# Designing a minibinder against a PfpI family intracellular protease

The target is a PfpI family intracellular protease.

Target sequence: MSKIATIITDLVEDIEVTSPKEALENAGHEVVIISNEGVDSVTGKKGTTFAVDASIDTINFSDFDALLIPGGFSPDQLRTDERYVTLTKEFLTSEKPVFAICHGPQLFIQTGLTKELTLTGYDSIRPDLTYAGATVKDEPVVIDDTYHLITSRNPDDLDAFNQAITTALEGNK

Starting binder: SSSAERMRELQIRLAELIRIYQLLSEFHAMMVRNGGPQSIIRRAQADLEELVRERADTERRMAEVAQ

A model of the two together, with the target as the first chain:
């Protein structure tokens, strides 16, 4: 059983939270929704309300086994706050996997690690990721084995994304 | 009855659309003001236009149920 840190703000892509959350919970893992202090809930861009389980200022990196970064307009907001960039970098420089979909990879741009990453993301940000130095592929799932990073492009990839992230966590027991 | 249940569902959806529009409008304004990525600004603008259409459709359906 793994404990998954999931960082989101208002205007997150609803299904990129609910679908991986369901898949991970069905596999026996715990998904923890993390957002800013004082925020009790987050509203997705399609109207879903997500209860916030923990605040970014109270969590400890050591308590989590993986990071999940859903897309929508959430990652662009999160990356303006250094706490989320720092958390993302901590995961990327660890043995713990990082799962990101759609706009989620925007958080990698400010980590200083993008030149070392192989990934995908939402269509319109793939040029940004390329200019930040990443090796970018247009595939449903891209796995960077060095960084234990699994990325996907958009909701059409969710079935493949969910299979890849649950498979990655089976190795972690 | 099913008409009353349908009206309540439409009222809930209308409130959701209004809230999402407010959040997205504030986000879009911030991105324009701060010179954020054009792809994000264009996506937010397109989603705002869709929300206007969805709200109008929801209000139309509410008027139909009320008849």
């Amino acid at each position: 059983m793994s404990k998954i840190a999931t960082i989101i703000t208002d205007l997150v892509e609803d299904i990129e939270v609910t679908s991986p959350k369901e898949a991970l919970e069905n596999a026996g893992h715990e998904v923890v929704i993390i957002s800013n202090e004082g925020v009790d809930s987050v509203t997705g861009k399609k109207g879903t309300t997500f209860a916030v389980d923990a605040s970014i200022d109270t969590i400890n990196f050591s308590d989590f086994d993986a990071l999940l970064i859903p897309g929508g307009f959430s990652p662009d907001q999160l990356r303006t706050d250094e706490r989320y960039v720092t958390l993302t970098k901590e995961f990327l420089t660890s043995e713990k996997p990082v799962f990101a979909i759609c706009h989620g990879p925007q958080l990698f741009i400010q980590t200083g690690l993008t030149k070392e990453l192989t990934l995908t993301g939402y269509d319109s940000i793939r040029p940004d990721l390329t200019y930040a130095g990443a090796t970018v592929k247009d595939e449903p799932v891209v796995i960077d084995d060095t960084y234990h990073l699994i990325t996907s492009r958009n909701p059409d990839d969710l079935d493949a994304f969910n299979q890849a992230i649950t498979t990655a966590l089976e190795g972690n027991k | 009855s099913s008409s009353a249940e349908r009206m309540r569902e439409l009222q809930i959806r209308l409130a959701e659309l209004i809230r999402i529009y407010q959040l997205l409008s504030e986000f879009h304004a911030m991105m324009v003001r701060n010179g954020g990525p054009q792809s994000i600004i264009r996506r937010a603008q397109a989603d705002l236009e869709e929300l206007v259409r969805e709200r109008a459709d929801t209000e139309r359906r509410m008027a139909e149920v009320a008849q």

All structures and binding outcomes here are computed predictions, not measurements.

1. Q: Can I order E16D/I40Y without worrying about losing binding? A: No, predicted binding drops sharply. In the starting binder, Glu16 on helix 1 only grazes target Gly47, while Ile40 on helix 2 rests against target Phe73. The candidate cannot be placed reliably on the target, so its contacts are unknown. Tyrosine may be too bulky beside Phe73, but either change could be responsible. The starting design remains the running best.

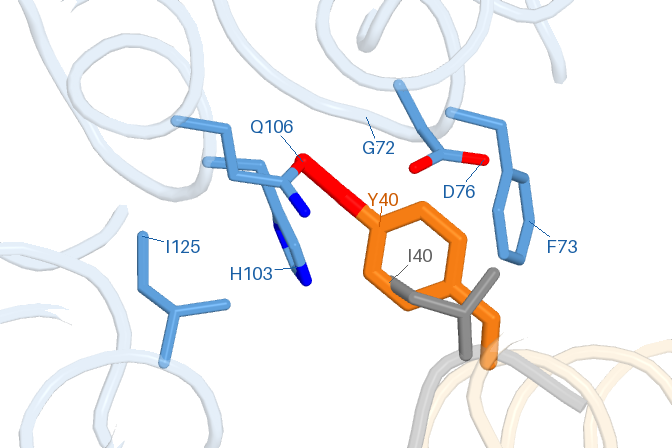
I40Y near target Phe73, Asp76 and His103, with the old side chain gray, the new one orange and target residues blue. Each close-up shows one of several predicted models, with close polar atoms joined by dashes; the text follows the consensus of the predictions, so the two can differ.

2. Q: How does R19M/A44G change binding? A: It erodes predicted binding. Binder position 19 on helix 1 brushes target Thr43 as either arginine or methionine. On helix 2, Ala44 sits against target Phe73, which glycine hardly reaches. Losing that methyl group, along with glycine's tendency to destabilize helices, could explain the decline. Neither change is kept.

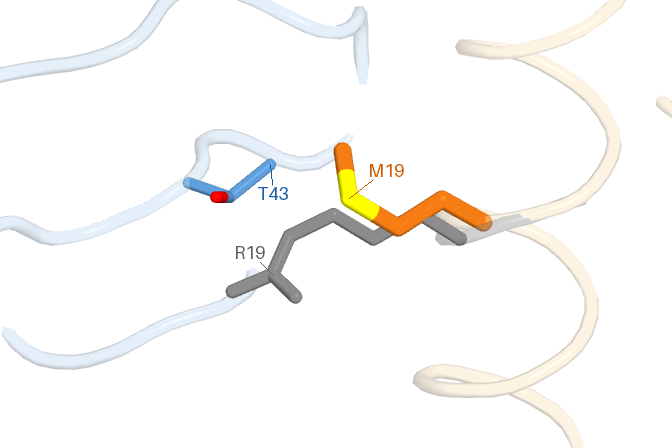
R19M beside target Thr43.

3. Q: Would you expect R19Q/A44W to loosen the binder's hold? A: Yes, the modelled hold loosens. Binder Gln19 loses the faint contact with target Thr43. The binder also docks differently, with Trp44 against target Leu113 and Glu116 instead of Phe73. This suggests that the space alanine occupies cannot take a large ring. The running best stays as it is.

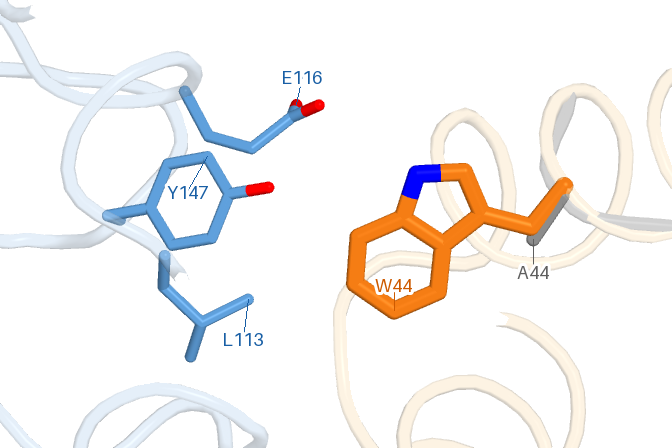
A44W with target Leu113, Glu116 and Tyr147, the old binder laid onto the new pose.

4. Q: With F27V/R43L, would you call the result a stronger or weaker binder? A: Much weaker, by prediction. Binder Phe27 on helix 1 lies against target Leu11, Phe73 and Gln77, and binder Arg43 on helix 2 touches target Phe73 and hydrogen-bonds to Tyr122. No dependable bound arrangement emerges for the candidate. Valine's shorter reach and leucine's lack of a polar group may both matter, and the pair is dropped.

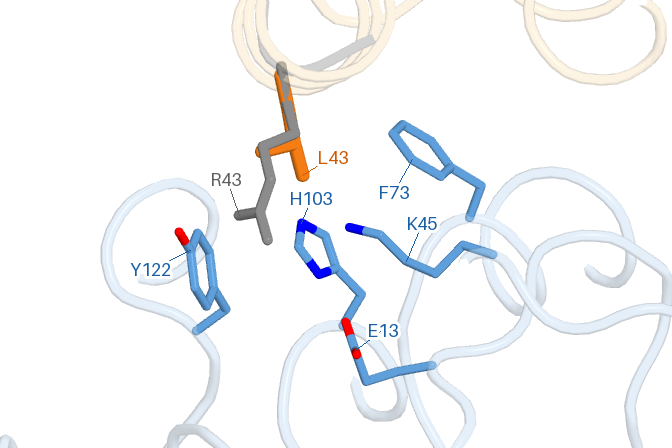
R43L among target Glu13, Lys45, Phe73, His103 and Tyr122.

5. Q: Suppose R43E were introduced. What would happen to binding? A: It is predicted to improve. Binder Arg43 holds a positive charge close to target Lys45, which is also positive. Glu43 instead nestles against target Phe73 and Tyr122 and hydrogen-bonds to His103 and Ser124. The gain belongs to this single change, probably because it removes repulsion while finding polar partners. R43E enters the running best.

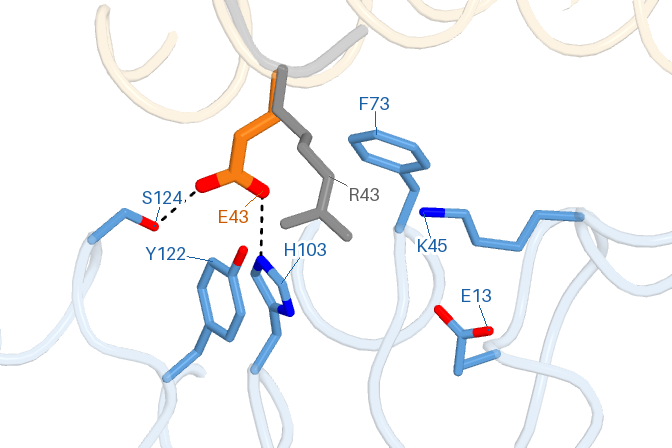
R43E with target Lys45, Phe73, His103, Tyr122 and Ser124.

6. Q: Can I order F27Y without worrying about losing binding? A: Yes, binding is expected to hold about steady. Binder Tyr27 keeps the ring's contacts with target Leu11, Phe73 and Gln77 and adds a hydrogen bond to Asp76. That bond brings no clear benefit, perhaps because both partners give up bonds to water to form it. The running best retains Phe27.

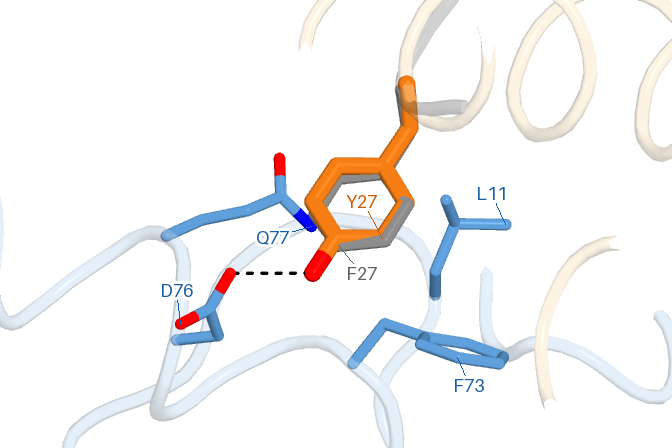
F27Y with target Leu11, Phe73, Asp76 and Gln77.

7. Q: Briefly, how does I40N/E43Y change binding? A: It severely erodes computed binding. Binder Asn40 only skims target Phe73 and its neighbors, where isoleucine made firm contact. Binder Tyr43 hydrogen-bonds to target Glu13 and leans on Phe73 and His103, but glutamate's bonds to His103 and Ser124 are gone. Binder Leu23 and Asp47 also lose their packing against target Leu11 and Phe73, respectively, so the disturbance appears to spread across both helices. Neither change is kept.

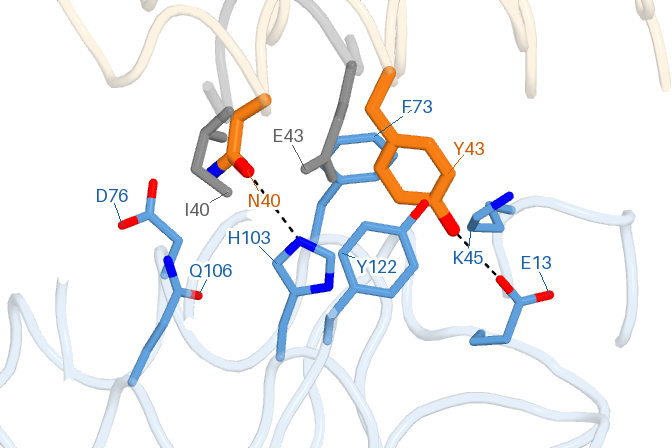
I40N/E43Y with target Glu13, Phe73, Asp76, His103 and Gln106.

8. Q: Would you expect M31N/S39R to loosen the binder's hold? A: Yes, it loosens in the prediction. Binder position 31 on helix 1 grazes target Asp76 before and after. On helix 2, Ser39 lightly touches target Ser124 and Asp128, whereas Arg39 presses against Ser124 and hydrogen-bonds to its backbone. These contacts do not explain the decline. The candidate is set aside.

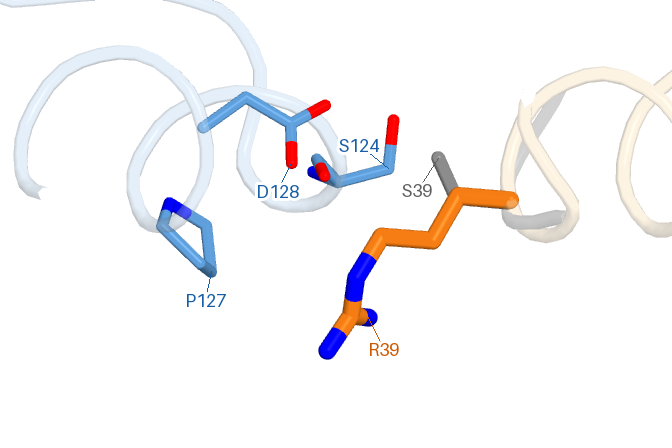
S39R near target Ser124, Pro127 and Asp128.

9. Q: With S39A/I40D, would you call the result a stronger or weaker binder? A: Stronger, as modelled. Binder Ala39 stays at the margin, while Asp40 preserves the contact with target Phe73 and adds hydrogen bonds to His103 and Ser124. The binder shifts, and its Glu43 now forms a salt bridge with target Lys45. On helix 1, Arg13 moves its hydrogen bond from the backbone of target Lys46 to that of Gly47, Glu16 bonds to target Thr43, Arg19 pairs with target Asp10, and Ile20 leaves target Lys45 and Lys46. Aspartate plausibly anchors this arrangement, though its effect is not isolated. Both changes join the running best.

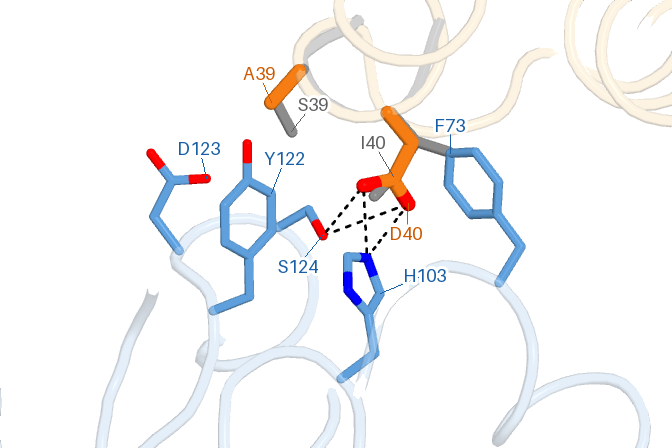
S39A/I40D with target Phe73, His103, Tyr122 and Ser124, the old binder laid onto the new pose.

10. Q: Suppose I20V/E43R were introduced. What would happen to binding? A: It is predicted to weaken greatly. Binder Ile20 covers target Asp10, Leu11 and Thr43, whereas the smaller valine meets Thr43, Lys45 and Gly47. Binder Arg43 turns the salt bridge with target Lys45 into a meeting of like charges, a likely source of the loss. Binder Arg19 finds new hydrogen bonds but gives up its pairing with target Asp10. The running best is unchanged.

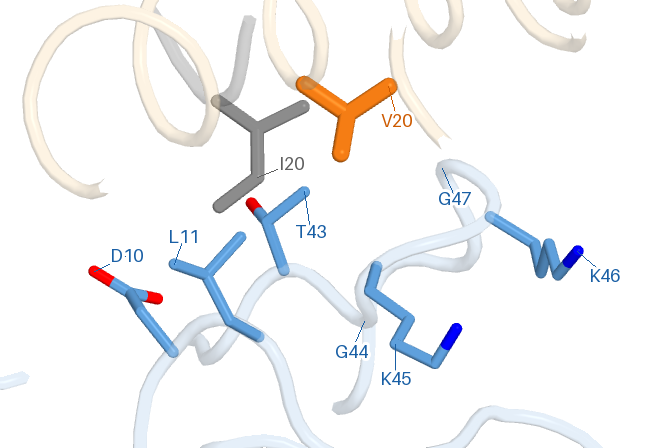
I20V with target Asp10, Leu11, Thr43, Lys45 and Gly47.

11. Q: Can I order F27Y/R55I without worrying about losing binding? A: Yes, binding is expected to improve. Binder Tyr27 stays against target Leu11 and Phe73 and adds a hydrogen bond to Asp76. Position 55 on helix 2 has no lasting target contact as either residue. Target Phe73 gains packing from binder Glu43 and loses it from binder Met31. F27Y alone made little difference in candidate 6, so its bond may count for more in the shifted pose, or Ile55 may help indirectly. Both changes are carried forward.

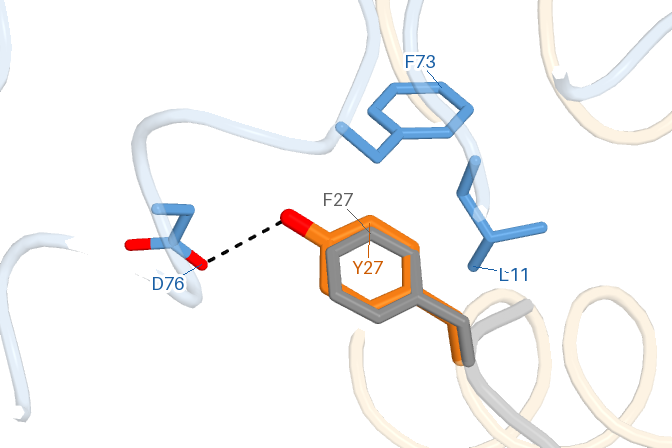
F27Y with target Leu11, Phe73 and Asp76.

12. Q: In short, how does Y27F/D40I change binding? A: It erodes predicted binding. Both restored binder residues still touch target Phe73, but Phe27 cannot hydrogen-bond to target Asp76, nor Ile40 to target His103 and Ser124. The binder slides, and its Arg13 and Glu16 lose their bonds to target Gly47 and Thr43. The polar groups around Phe73 thus seem to help set the binder's position. Tyr27 and Asp40 stay.

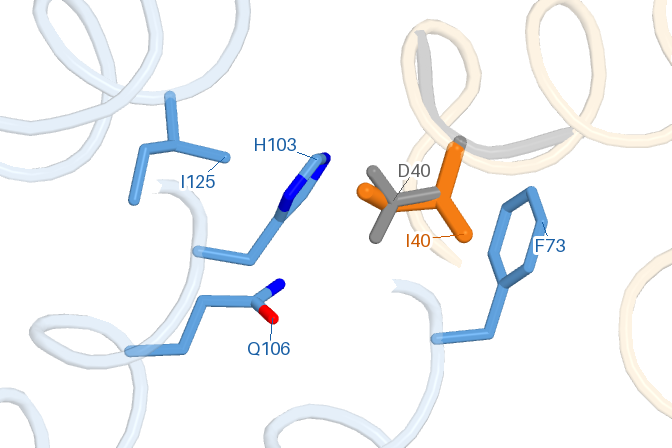
D40I with target Phe73, His103, Gln106 and Ile125, the old binder laid onto the new pose.

13. Q: Would you expect E43N/D47H to loosen the binder's hold? A: Yes, the computed hold becomes far looser. On helix 2 of the running best, Glu43 forms a salt bridge with target Lys45, and Asp47 with both Lys45 and Lys46. In a shifted pose, Asn43 hydrogen-bonds to target Ser124 and His47 to the backbone of Lys45, while binder Asp40 ends up near the like charge of target Asp76. These bonds appear to be poor substitutes for acids facing the lysines. Neither change is kept.

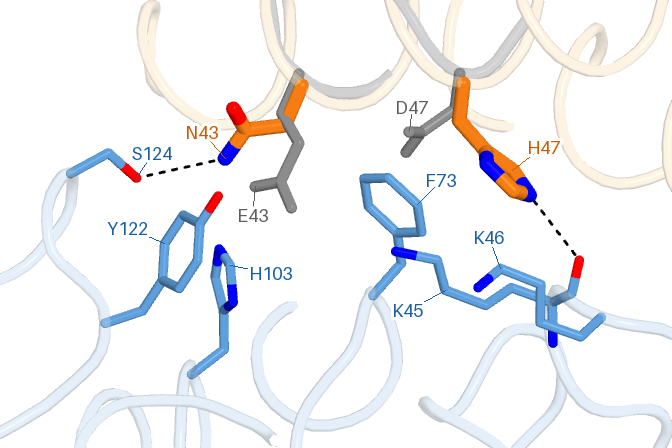
E43N/D47H with target Lys45, Lys46, Phe73 and Ser124, the old binder laid onto the new pose.

14. Q: With D40H/E43I, would you call the result a stronger or weaker binder? A: Far weaker, by prediction. Binder His40 touches target Phe73 and Asp76 and bonds to Gln106, in place of aspartate's bonds to His103 and Ser124. Binder Ile43 still meets target Phe73 but forfeits the Lys45 salt bridge and the Tyr122 hydrogen bond. The pose moves again, suggesting that covering Phe73 is not enough without those polar links. The candidate is dropped.

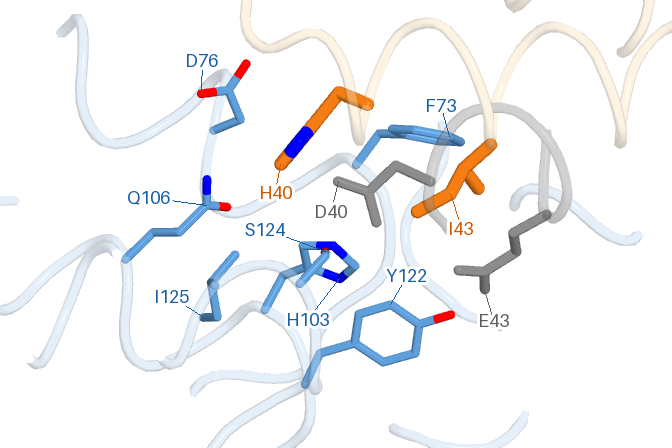
D40H/E43I with target Phe73, Asp76, His103, Gln106, Tyr122 and Ser124.

15. Q: Suppose L23F/E43R were introduced. What would happen to binding? A: It is expected to weaken sharply. Binder Leu23 on helix 1 fits against target Asp10 and Leu11, and binder Glu43 pairs with target Lys45. The candidate has no trustworthy placement to compare with these. Arginine probably brings back the charge repulsion, so the result says little about phenylalanine at position 23 alone. The running best stands.

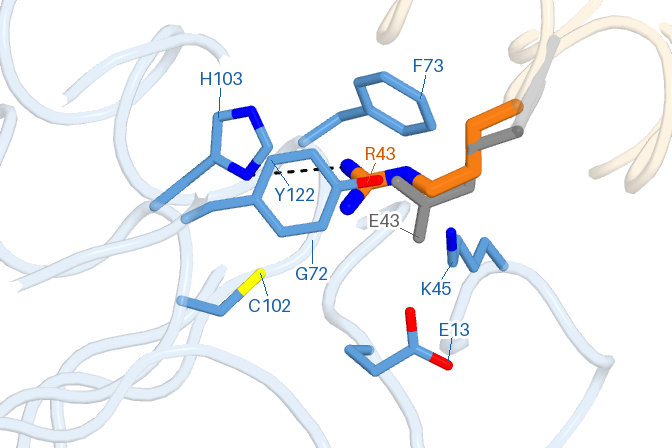
E43R among target Glu13, Lys45, Phe73, His103 and Tyr122.

16. Q: Can I order I20T without worrying about losing binding? A: No, predicted binding drops. Like valine earlier, binder Thr20 meets target Thr43, Lys45 and Gly47, giving up isoleucine's contacts with Asp10 and Leu11. Binder Glu16 also moves its hydrogen bond from target Thr43 to Thr49. This single change suggests that isoleucine's longer nonpolar side chain helps it reach Leu11. Ile20 is retained.

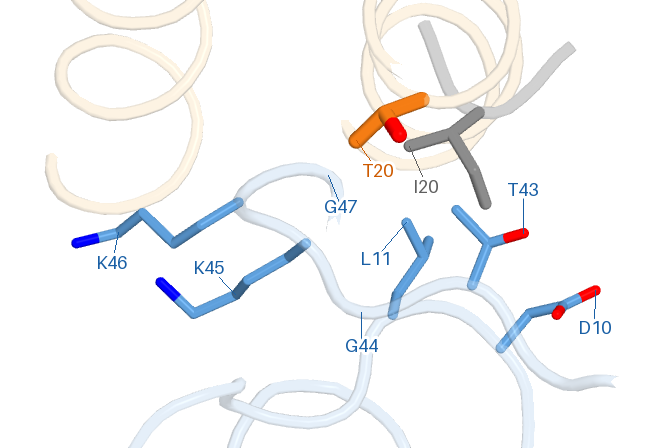
I20T with target Asp10, Leu11, Thr43, Lys45 and Gly47.

The overall best is candidate 11, which carries F27Y/S39A/I40D/R43E/R55I. Its interface is modelled with confidence, and it is predicted to bind far better than the starting design.

Final binder: SSSAERMRELQIRLAELIRIYQLLSEYHAMMVRNGGPQADIREAQADLEELVREIADTERRMAEVAQ

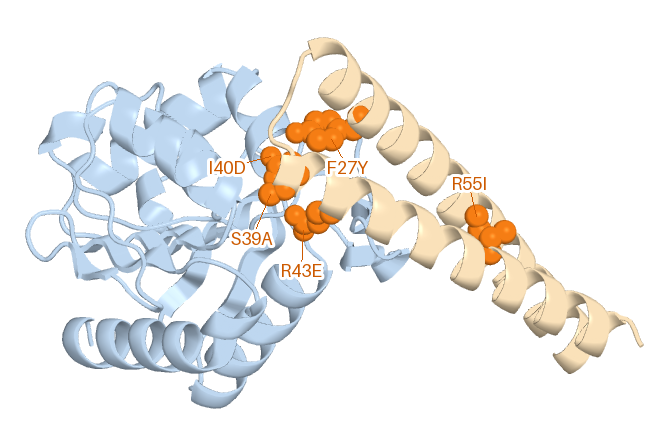
The whole final complex, with the target pale blue, the binder pale orange and side chains that differ from the start as orange spheres.

The predictions favor a binder that covers target Leu11 and Phe73 with nonpolar surface. Binder Ile20, Leu23, Leu24 and an aromatic ring at position 27 supply it from helix 1, and Ala44 from helix 2. Tyrosine at position 27 also bonds to target Asp76, though it shows no clear gain alone. Beside this patch, binder Arg13, Glu16 and Arg19 make polar links to target Gly47, Thr43 and Asp10, respectively.

Along helix 2, the predictions favor acids: Asp40 for target His103 and Ser124, Glu43 for target Lys45 and Tyr122, and Asp47 for target Lys45 and Lys46. Glu43 has the most direct support, while the evidence for the other two comes from paired changes.

The clearest things to avoid in the binder are arginine at position 43, next to target Lys45, and the shorter, more polar threonine at position 20. Paired changes also argue, less firmly, against removing these acids, shrinking Ile20 or the ring at position 27 to valine, and replacing Ala44 with glycine or tryptophan.